Researcher: The target is Protein VNG_2543C, with this sequence: MGQGQSVILSFEDGARTVELARESVEAFVQNGQREQPGSMRDAFYNRTSAFVRLESTRGRGRLRGCAGAHGSIHELGNHDQQLGHAIVEAAIEAASEASCGSEVEDAELPNIRVSVCTVSNLVLTDDPIEDIELGVHGVAIDGDGQHGWMYPTLPVENDWSVFEYLDRTCRKANLPDGAWQDEDVMVTLFEGQVFRETGDEDDPVEELTA

The starting minibinder is: SARMRRALRLAIRQFRADVPHRQRQRNVRIGRKLIRIFRQRGSRDPIEQRLFRELLEAFAAAEAIDAPERAALGE

Backbone model:
């Protein structure tokens, strides 16, 4: 209960996380530079995890790159990382060759949609069929040195069953369908807010809800 | 790794949580699974080793209390 505190961002702070992620991708791609988060928002000092996802708005595919920065492990010291820094690192990694097989190029940037998911309420599960609530839970799968995760909003957006959600998360982790049942695979559920670029100048960021 | 450290911390926290007996049994199975994975993988990370020892200590205390039930299940 006292560990793994929930972090709830205002819409304004959530929109700033997306702006920071976009700026970080652009600085990395255009100049090879690491953006600094600045100190304009108290929320960026929260010690929590975040994921960054880059989607192509072109017809070749939706996922262009994704990465998660680990939140602070403050009880142990050396792994403290504030949300702002976590977003910068996740954004750079999401745009890098390691995340997506090829580095994001400057010409792609107008056709990239950026989203950020905060990470809270992490729980290990031995029965994800029973435990998952579609639209509430994100899923992370770890096995055989492989790792994959998906946002809480994805199964609702795609009208997936819980079985399909789990199998697709396995595939993202380079594991076979059904691997979430294996004795040597760990399944973790999480919750979080998702903020995404809209492409609309008047309302440039939205918060996704199930 | 940071993911292994987080998994170990979560298992310890869930194991120690004040929850109904059914959920406690589930948390024990989760802990047992993580112990198996950690032993198979091995680790040179002192933080992971310390967290793993903490998990084993929590498990041993619980086994002293629930040993007959676990033995009957063959777990």
């Amino acid at each position: 209960m006292g560990q793994g505190q929930s972090v709830i961002l205002s819409f304004e702070d959530g929109a700033r996380t997306v702006e920071l992620a976009r700026e970080s991708v652009e600085a990395f791609v255009q100049n090879g530079q690491r953006e600094q988060p600045g100190s304009m928002r108290d929320a960026f000092y929260n010690r929590t995890s975040a994921f960054v996802r880059l989607e192509s708005t072109r017809g070749r595919g939706r996922l262009r790159g994704c990465a998660g920065a680990h939140g602070s492990i403050h009880e142990l010291g050396n792994h403290d990382q504030q949300l702002g820094h976590a977003i910068v690192e996740a954004a750079i990694e999401a745009a890098s060759e390691a995340s997506c097989g090829s580095e994001v190029e400057d010409a792609e940037l107008p056709n990239i949609r950026v989203s950020v998911c905060t990470v809270s309420n992490l729980v290990l599960t031995d029965d994800p069929i029973e435990d998952i609530e579609l639209g509430v839970h994100g899923v992370a799968i770890d096995g055989d040195g492989q790792h994959g995760w998906m946002y809480p909003t994805l199964p609702v957006e795609n009208d997936w069953s819980v079985f399909e959600y789990l199998d697709r998360t396995c595939r993202k982790a380079n594991l076979p369908d059904g691997a979430w049942q294996d004795e040597d695979v760990m399944v973790t559920l999480f919750e979080g807010q998702v903020f995404r670029e809209t492409g609309d100048e008047d309302d440039p960021v939205e918060e996704l809800t199930a | 790794s940071a993911r292994m450290r987080r998994a170990l911390r979560l298992a310890i926290r869930q194991f120690r949580a004040d929850v109904p007996h059914r959920q406690r049994q589930r948390n024990v199975r989760i802990g047992r699974k993580l112990i198996r994975i950690f032993r198979q993988r091995g680790s040179r990370d002192p933080i992971e080793q310390r967290l793993f020892r903490e998990l084993l200590e929590a498990f041993a205390a619980a086994e002293a209390i629930d040993a007959p039930e676990r033995a009957a299940l063959g777990e």

Modeller: All structures and binding effects discussed here are computed by a model rather than measured.

Researcher: The first step changes binder Ile30, which rests against target Leu124, Thr125 and Asp126, to Gln. How does it fare?

Modeller: It comes out far behind the starting design in the prediction, and the model cannot place the binder reliably. A polar amide is probably a poor substitute for the branched hydrocarbon that covers target Leu124. The start remains the running best.

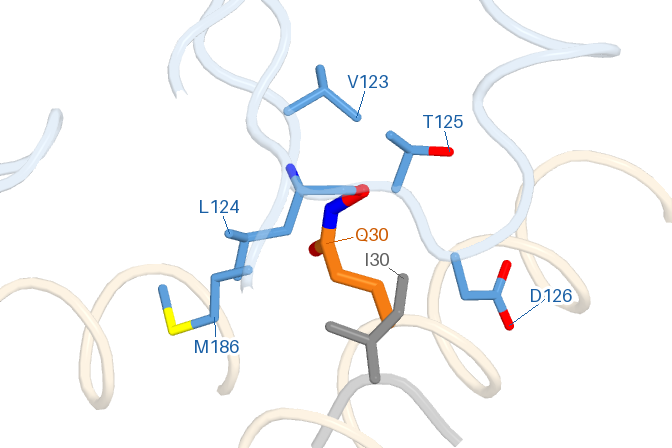
Binder Ile30 to Gln, with the old side chain gray, the new one orange, and target residues including Leu124, Thr125 and Asp126 blue. Throughout, dashed lines are the polar contacts of just the one model drawn; only those that persist from model to model count as bonds in the text.

Researcher: Binder Lys33 hydrogen bonds to the backbone of target Asp182 and Val185, and lies against Glu183 and Met186. What about Lys33 to Asn?

Modeller: The prediction puts it far behind, with no dependable bound arrangement. Asparagine is probably too short to reach those backbone groups, and it lacks the positive charge that suits this acidic stretch.

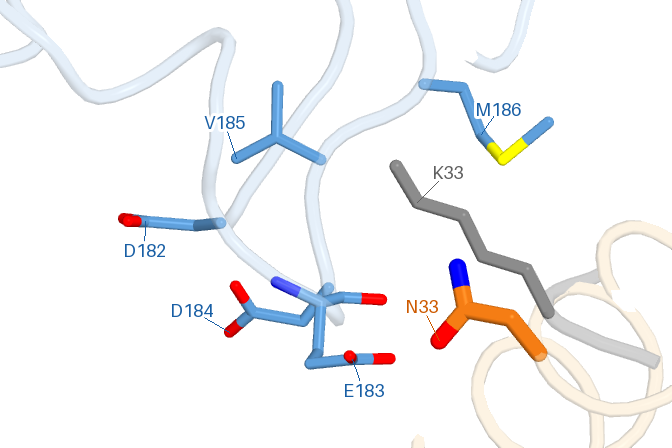
Binder Lys33 to Asn, overlaid on the earlier design's pose, with target Asp182 through Met186.

Researcher: Next come two binder mutations, Arg5 to Pro and Arg29 to Val. Arg5 has no consistent target contact, while Arg29 forms a salt bridge with target Asp126.

Modeller: The pair comes out behind. Val29 still touches target Asp126, but the salt bridge is gone, and Pro5 finds no regular partner. The lost charge pairing could be responsible, as could proline disturbing the first helix; this step cannot separate them.

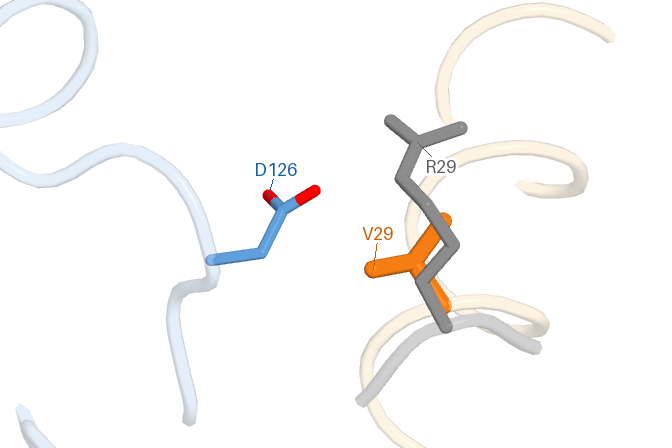
Binder Arg29 to Val beside target Asp126.

Researcher: Back at binder Lys33, with its bonds to the backbone of target Asp182 and Val185, what does Lys33 to Glu do?

Modeller: It falls far behind, and its placement is uncertain. A glutamate carboxylate cannot donate hydrogen bonds to backbone carbonyls, and the acidic target loop probably repels it. Since neutral asparagine also falls far back, losing lysine may be costly enough even without repulsion.

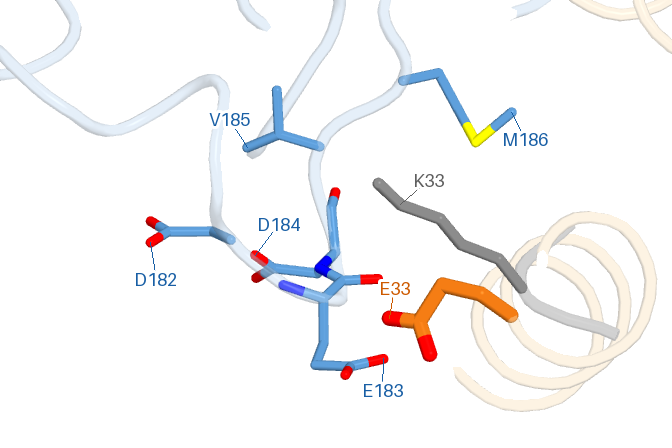
Binder Lys33 to Glu, superimposed on the earlier design's pose, with target Asp182 through Met186.

Researcher: How about binder Arg5 to Leu with Leu10 to Phe? Arg5 has no stable partner, and Leu10 nestles against target Leu122 and Leu124.

Modeller: Together they land far behind in the prediction, without a trustworthy docking position. The phenyl ring may be too bulky for the space beside the target leucines, although the mutation at position 5 could contribute too.

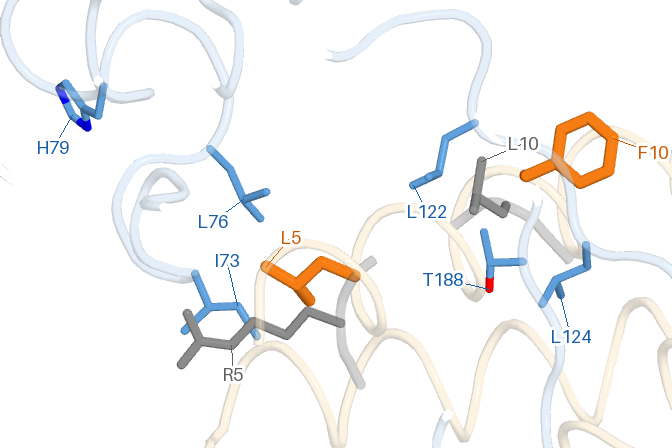
Binder Leu10 to Phe and Arg5 to Leu, with target residues including Ile73, Leu76, Leu122 and Leu124.

Researcher: Another binder pair is Leu10 to Ile and Lys33 to Met. That involves both the packing against target Leu122 and Leu124 and the backbone bonds to Asp182 and Val185.

Modeller: This variant comes out far behind, and the model settles on no clear complex. Methionine has much of lysine's length but lacks its charged hydrogen bond donor, while isoleucine branches closer to the backbone than leucine. Either difference, or both, might account for the drop.

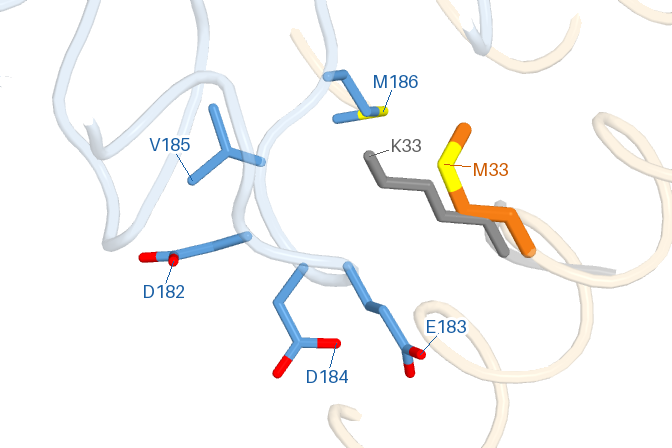
Binder Lys33 to Met near target Asp182 through Met186.

Researcher: Binder Ile37 sits against target Asp184 and Met186. What happens with Ile37 to Tyr?

Modeller: It ends up far behind the running best. The modelled complex is too uncertain to read new contacts from, but a plausible explanation is that the large, rigid ring does not fit where compact isoleucine meets target Met186.

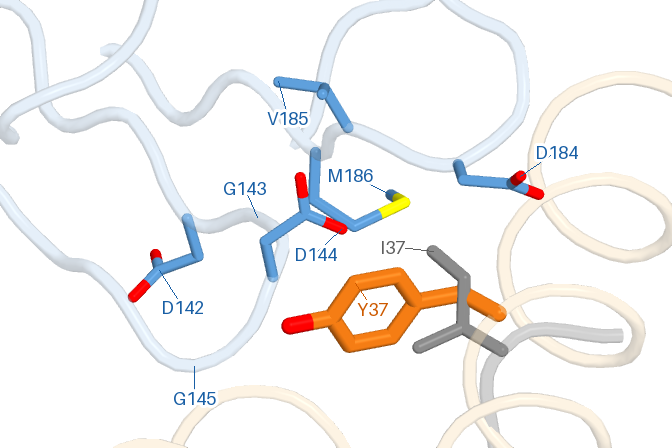
Binder Ile37 to Tyr, with target residues including Asp142, Asp184 and Met186.

Researcher: And binder Ile30 to Leu, at the contact with target Leu124, Thr125 and Asp126?

Modeller: That comes out behind, though less severely than glutamine, and again the placement is unreliable. Keeping a hydrophobic side chain seems to soften the loss. Leucine and isoleucine have the same atoms, so the remaining gap suggests that the location of the branch matters as well.

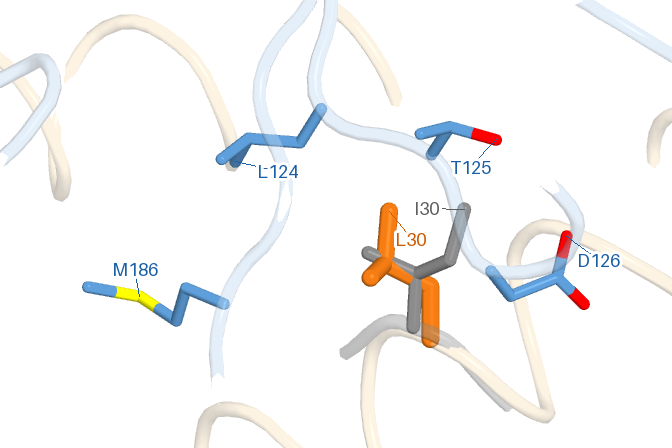
Binder Ile30 to Leu among target Leu124, Thr125, Asp126 and Met186.

Researcher: Now take binder Leu10 to Met with Ile47 to Val. Leu10 meets target Leu122 and Leu124, whereas Ile47, in the third helix, has no lasting target contact.

Modeller: The prediction leaves this pair far behind, with no convincing bound orientation. Flexible methionine may fit the target leucines less snugly, or the smaller valine may alter the binder's own packing. Neither mutation is isolated here.

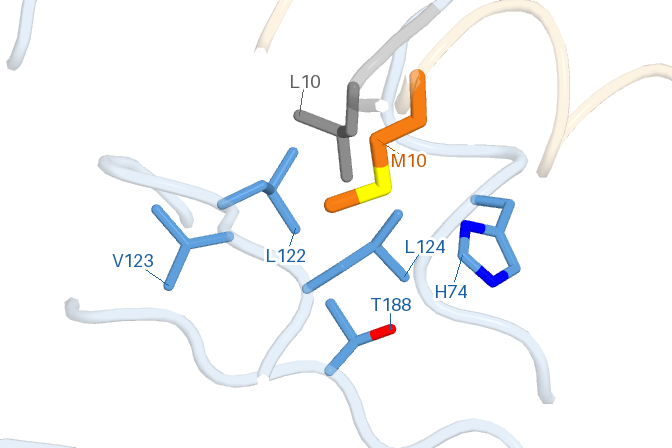
Binder Leu10 to Met, with target residues including Leu122, Val123 and Leu124.

Researcher: Binder Arg26 lies along target Asp126 and forms salt bridges with it and Asp131. What does Arg26 to Tyr give?

Modeller: A design that comes out far behind and has no well-defined position on the target. Tyrosine is large but uncharged, so it cannot replace those salt bridges, which likely help anchor the second helix.

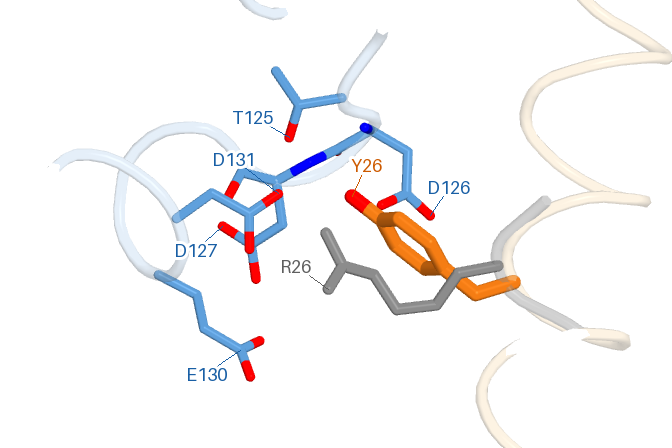
Binder Arg26 to Tyr, overlaid on the earlier design's pose, with target residues including Asp126, Glu130 and Asp131.

Researcher: What about binder Ile37 to Met, where isoleucine touches target Asp184 and Met186?

Modeller: It comes out behind, so the start is still the running best. Met37 keeps both contacts, but elsewhere binder Gln14 loses its packing against target Val123. The longer side chain may seat the binder a little differently, while its flexibility could explain why it costs less than tyrosine.

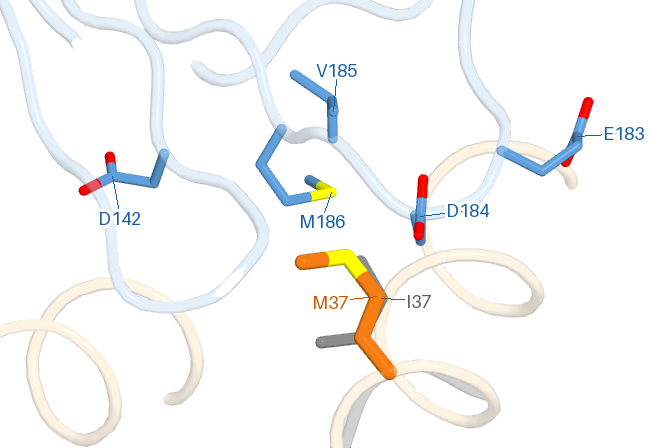
Binder Ile37 to Met, with target Asp142 and Glu183 through Met186.

Researcher: The next step combines binder Arg5 to Gln and Arg36 to Asn. Arg5 has no regular target partner, and Arg36 makes a salt bridge with target Glu183.

Modeller: This one comes out ahead in the prediction, and both mutations carry forward into the new running best. Neither new residue touches the target consistently, and the salt bridge is lost, so the contacts do not explain the gain. Neither mutation can be credited alone.

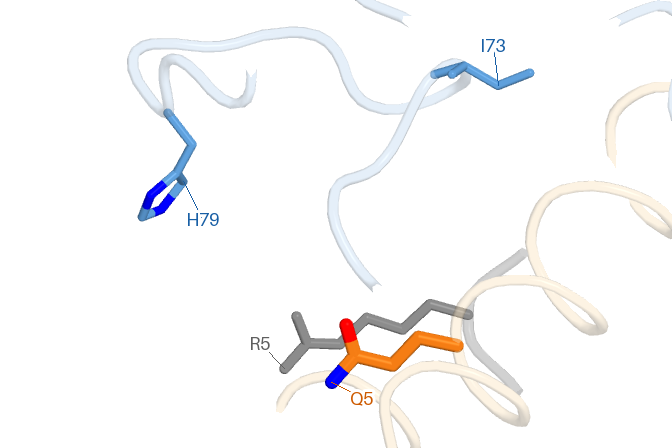
Binder Arg5 to Gln, shown with target Ile73 and His79.

Researcher: On that background, consider binder Gln14 to Trp. The glutamine presses against target Val123 and Leu124 and hydrogen bonds to the Leu124 backbone.

Modeller: It drops far behind the new running best, and the model is unsure where the binder sits. Tryptophan's bulky ring probably cannot reproduce the amide's hydrogen bond geometry and may crowd the target backbone.

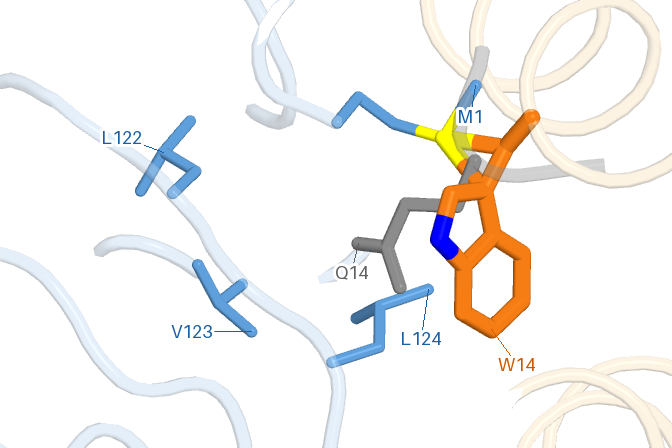
Binder Gln14 to Trp, with target Met1, Leu122, Val123 and Leu124.

Researcher: Binder Ala60, in the third helix, makes no sustained contact with the target. How does Ala60 to Phe do?

Modeller: It comes out about level and is not carried forward. Phe60 does not engage the target either, which probably explains why so much added bulk makes so little difference.

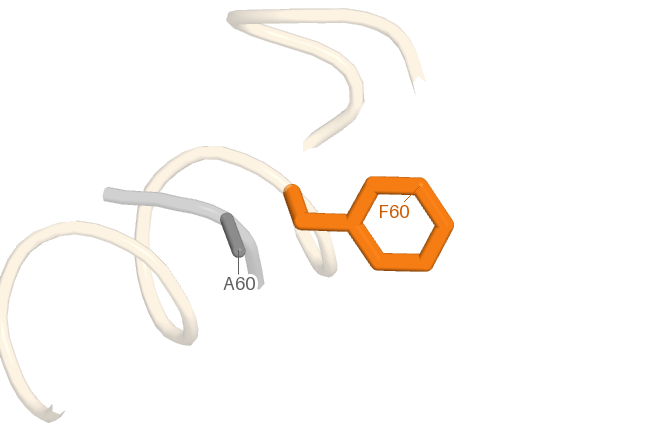
Binder Ala60 to Phe, with no target residue near enough to draw.

Researcher: What about binder Leu10 to Tyr on its own, at the contact with target Leu122 and Leu124?

Modeller: Tyrosine puts the design far behind, with no reliable placement. This time the loss belongs to position 10 alone, and a larger ring with a polar tip likely suits the hydrophobic patch poorly. A preference for leucine's shape would also fit the paired variants carrying Phe, Ile and Met.

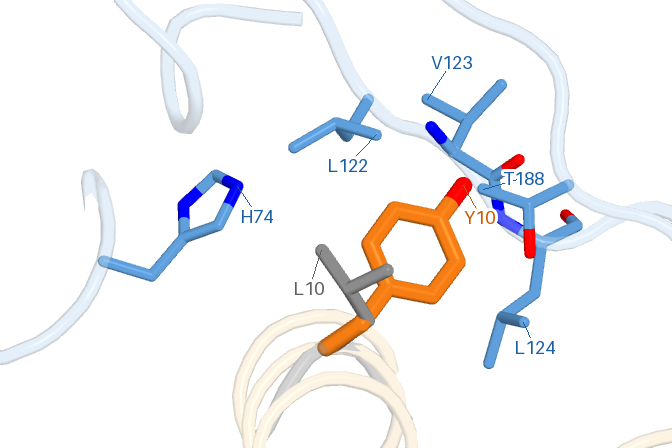
Binder Leu10 to Tyr, superimposed on the earlier design's pose, with target residues including Leu122 and Leu124.

Researcher: Binder Phe15 is in the first helix and has no persistent target contact. What follows from Phe15 to Leu?

Modeller: The variant comes out ahead and becomes the running best, keeping Gln5 and Asn36. Leu15 has no regular target partner either, so direct contacts offer no explanation. It might change how the binder's helices fit together, but that is conjecture.

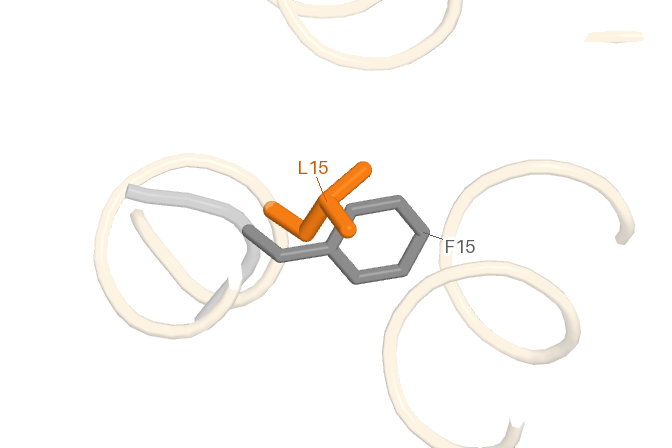
Binder Phe15 to Leu, with no target residue within drawing range.

Researcher: And binder Gln14 to Val, replacing the residue that touches target Val123 and bonds to the Leu124 backbone?

Modeller: That falls far behind in the prediction, leaving the bound arrangement unclear. Valine's short side chain cannot hydrogen bond. With both a small and a large replacement far behind, glutamine's reach and amide group appear to be what this site favors.

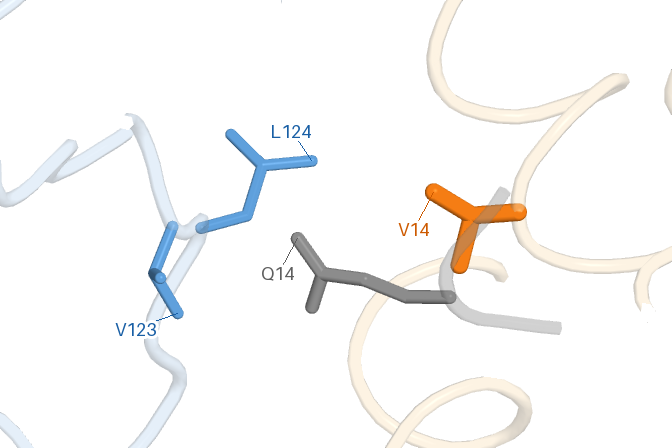
Binder Gln14 to Val beside target Val123 and Leu124.

Researcher: Binder Ala7 only grazes target Leu124. What does Ala7 to Leu do?

Modeller: It comes out ahead and is kept. Leu7 rests against target His74, and the binder shifts. Binder Arg6 now also meets His74, and binder Arg3 gains a hydrogen bond to the backbone of target Gly143. The larger side chain probably fills space that alanine leaves open. The shift also brings binder Arg13 near target Arg47, a potential repulsion that the gains apparently outweigh.

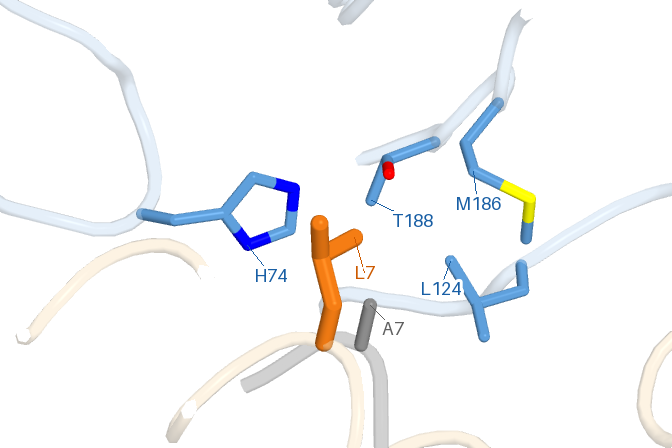
Binder Ala7 to Leu, with target His74, Leu124, Met186 and Thr188.

Researcher: Which design is best overall?

Modeller: The one combining Arg5 to Gln, Ala7 to Leu, Phe15 to Leu and Arg36 to Asn. It comes out far ahead of the start, with a confidently predicted interface. Its sequence is: SARMQRLLRLAIRQLRADVPHRQRQRNVRIGRKLINIFRQRGSRDPIEQRLFRELLEAFAAAEAIDAPERAALGE

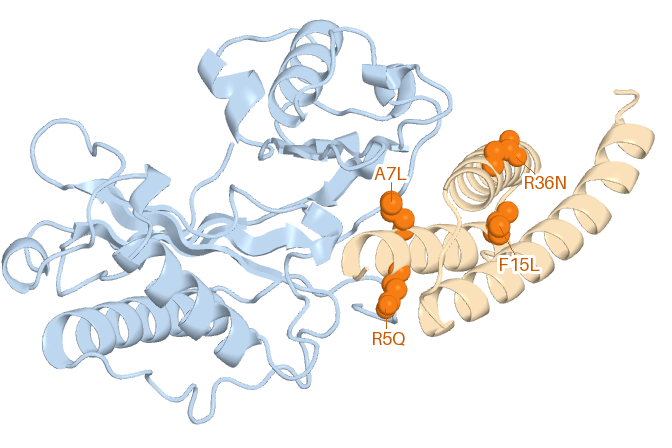
The whole final complex, with the target pale blue, the binder pale orange, and side chains that differ from the start as orange spheres.

Researcher: So what does this target want from a binder?

Modeller: The predictions favor closely fitted aliphatic side chains on the first two helices: binder Leu10 against target Leu122 and Leu124, binder Ile30 against target Leu124 through Asp126, binder Ile37 against target Asp184 and Met186, and binder Leu7 against target His74. They also favor side chains that can hydrogen bond to the target's backbone, with binder Gln14 reaching Leu124 and binder Lys33 reaching Asp182 and Val185.

Around these, positive charges meet the target's acids. Binder Arg26 pairs with target Asp126 and Asp131, with binder Arg29 sharing Asp126. In the final model, binder Arg3, Arg22 and Arg41 pair with target Asp142, Glu130 and Asp144 respectively, though no step tests them. Not every salt bridge is required, since the best design does without that of binder Arg36.

The predictions argue against aromatic rings at binder positions 10, 14, 26 and 37, a polar residue at 30, and giving up Lys33 or the amide of Gln14. Even Ile30 to Leu and Ile37 to Met come out behind, so at those sites they favor isoleucine's particular shape as well as its hydrophobic character.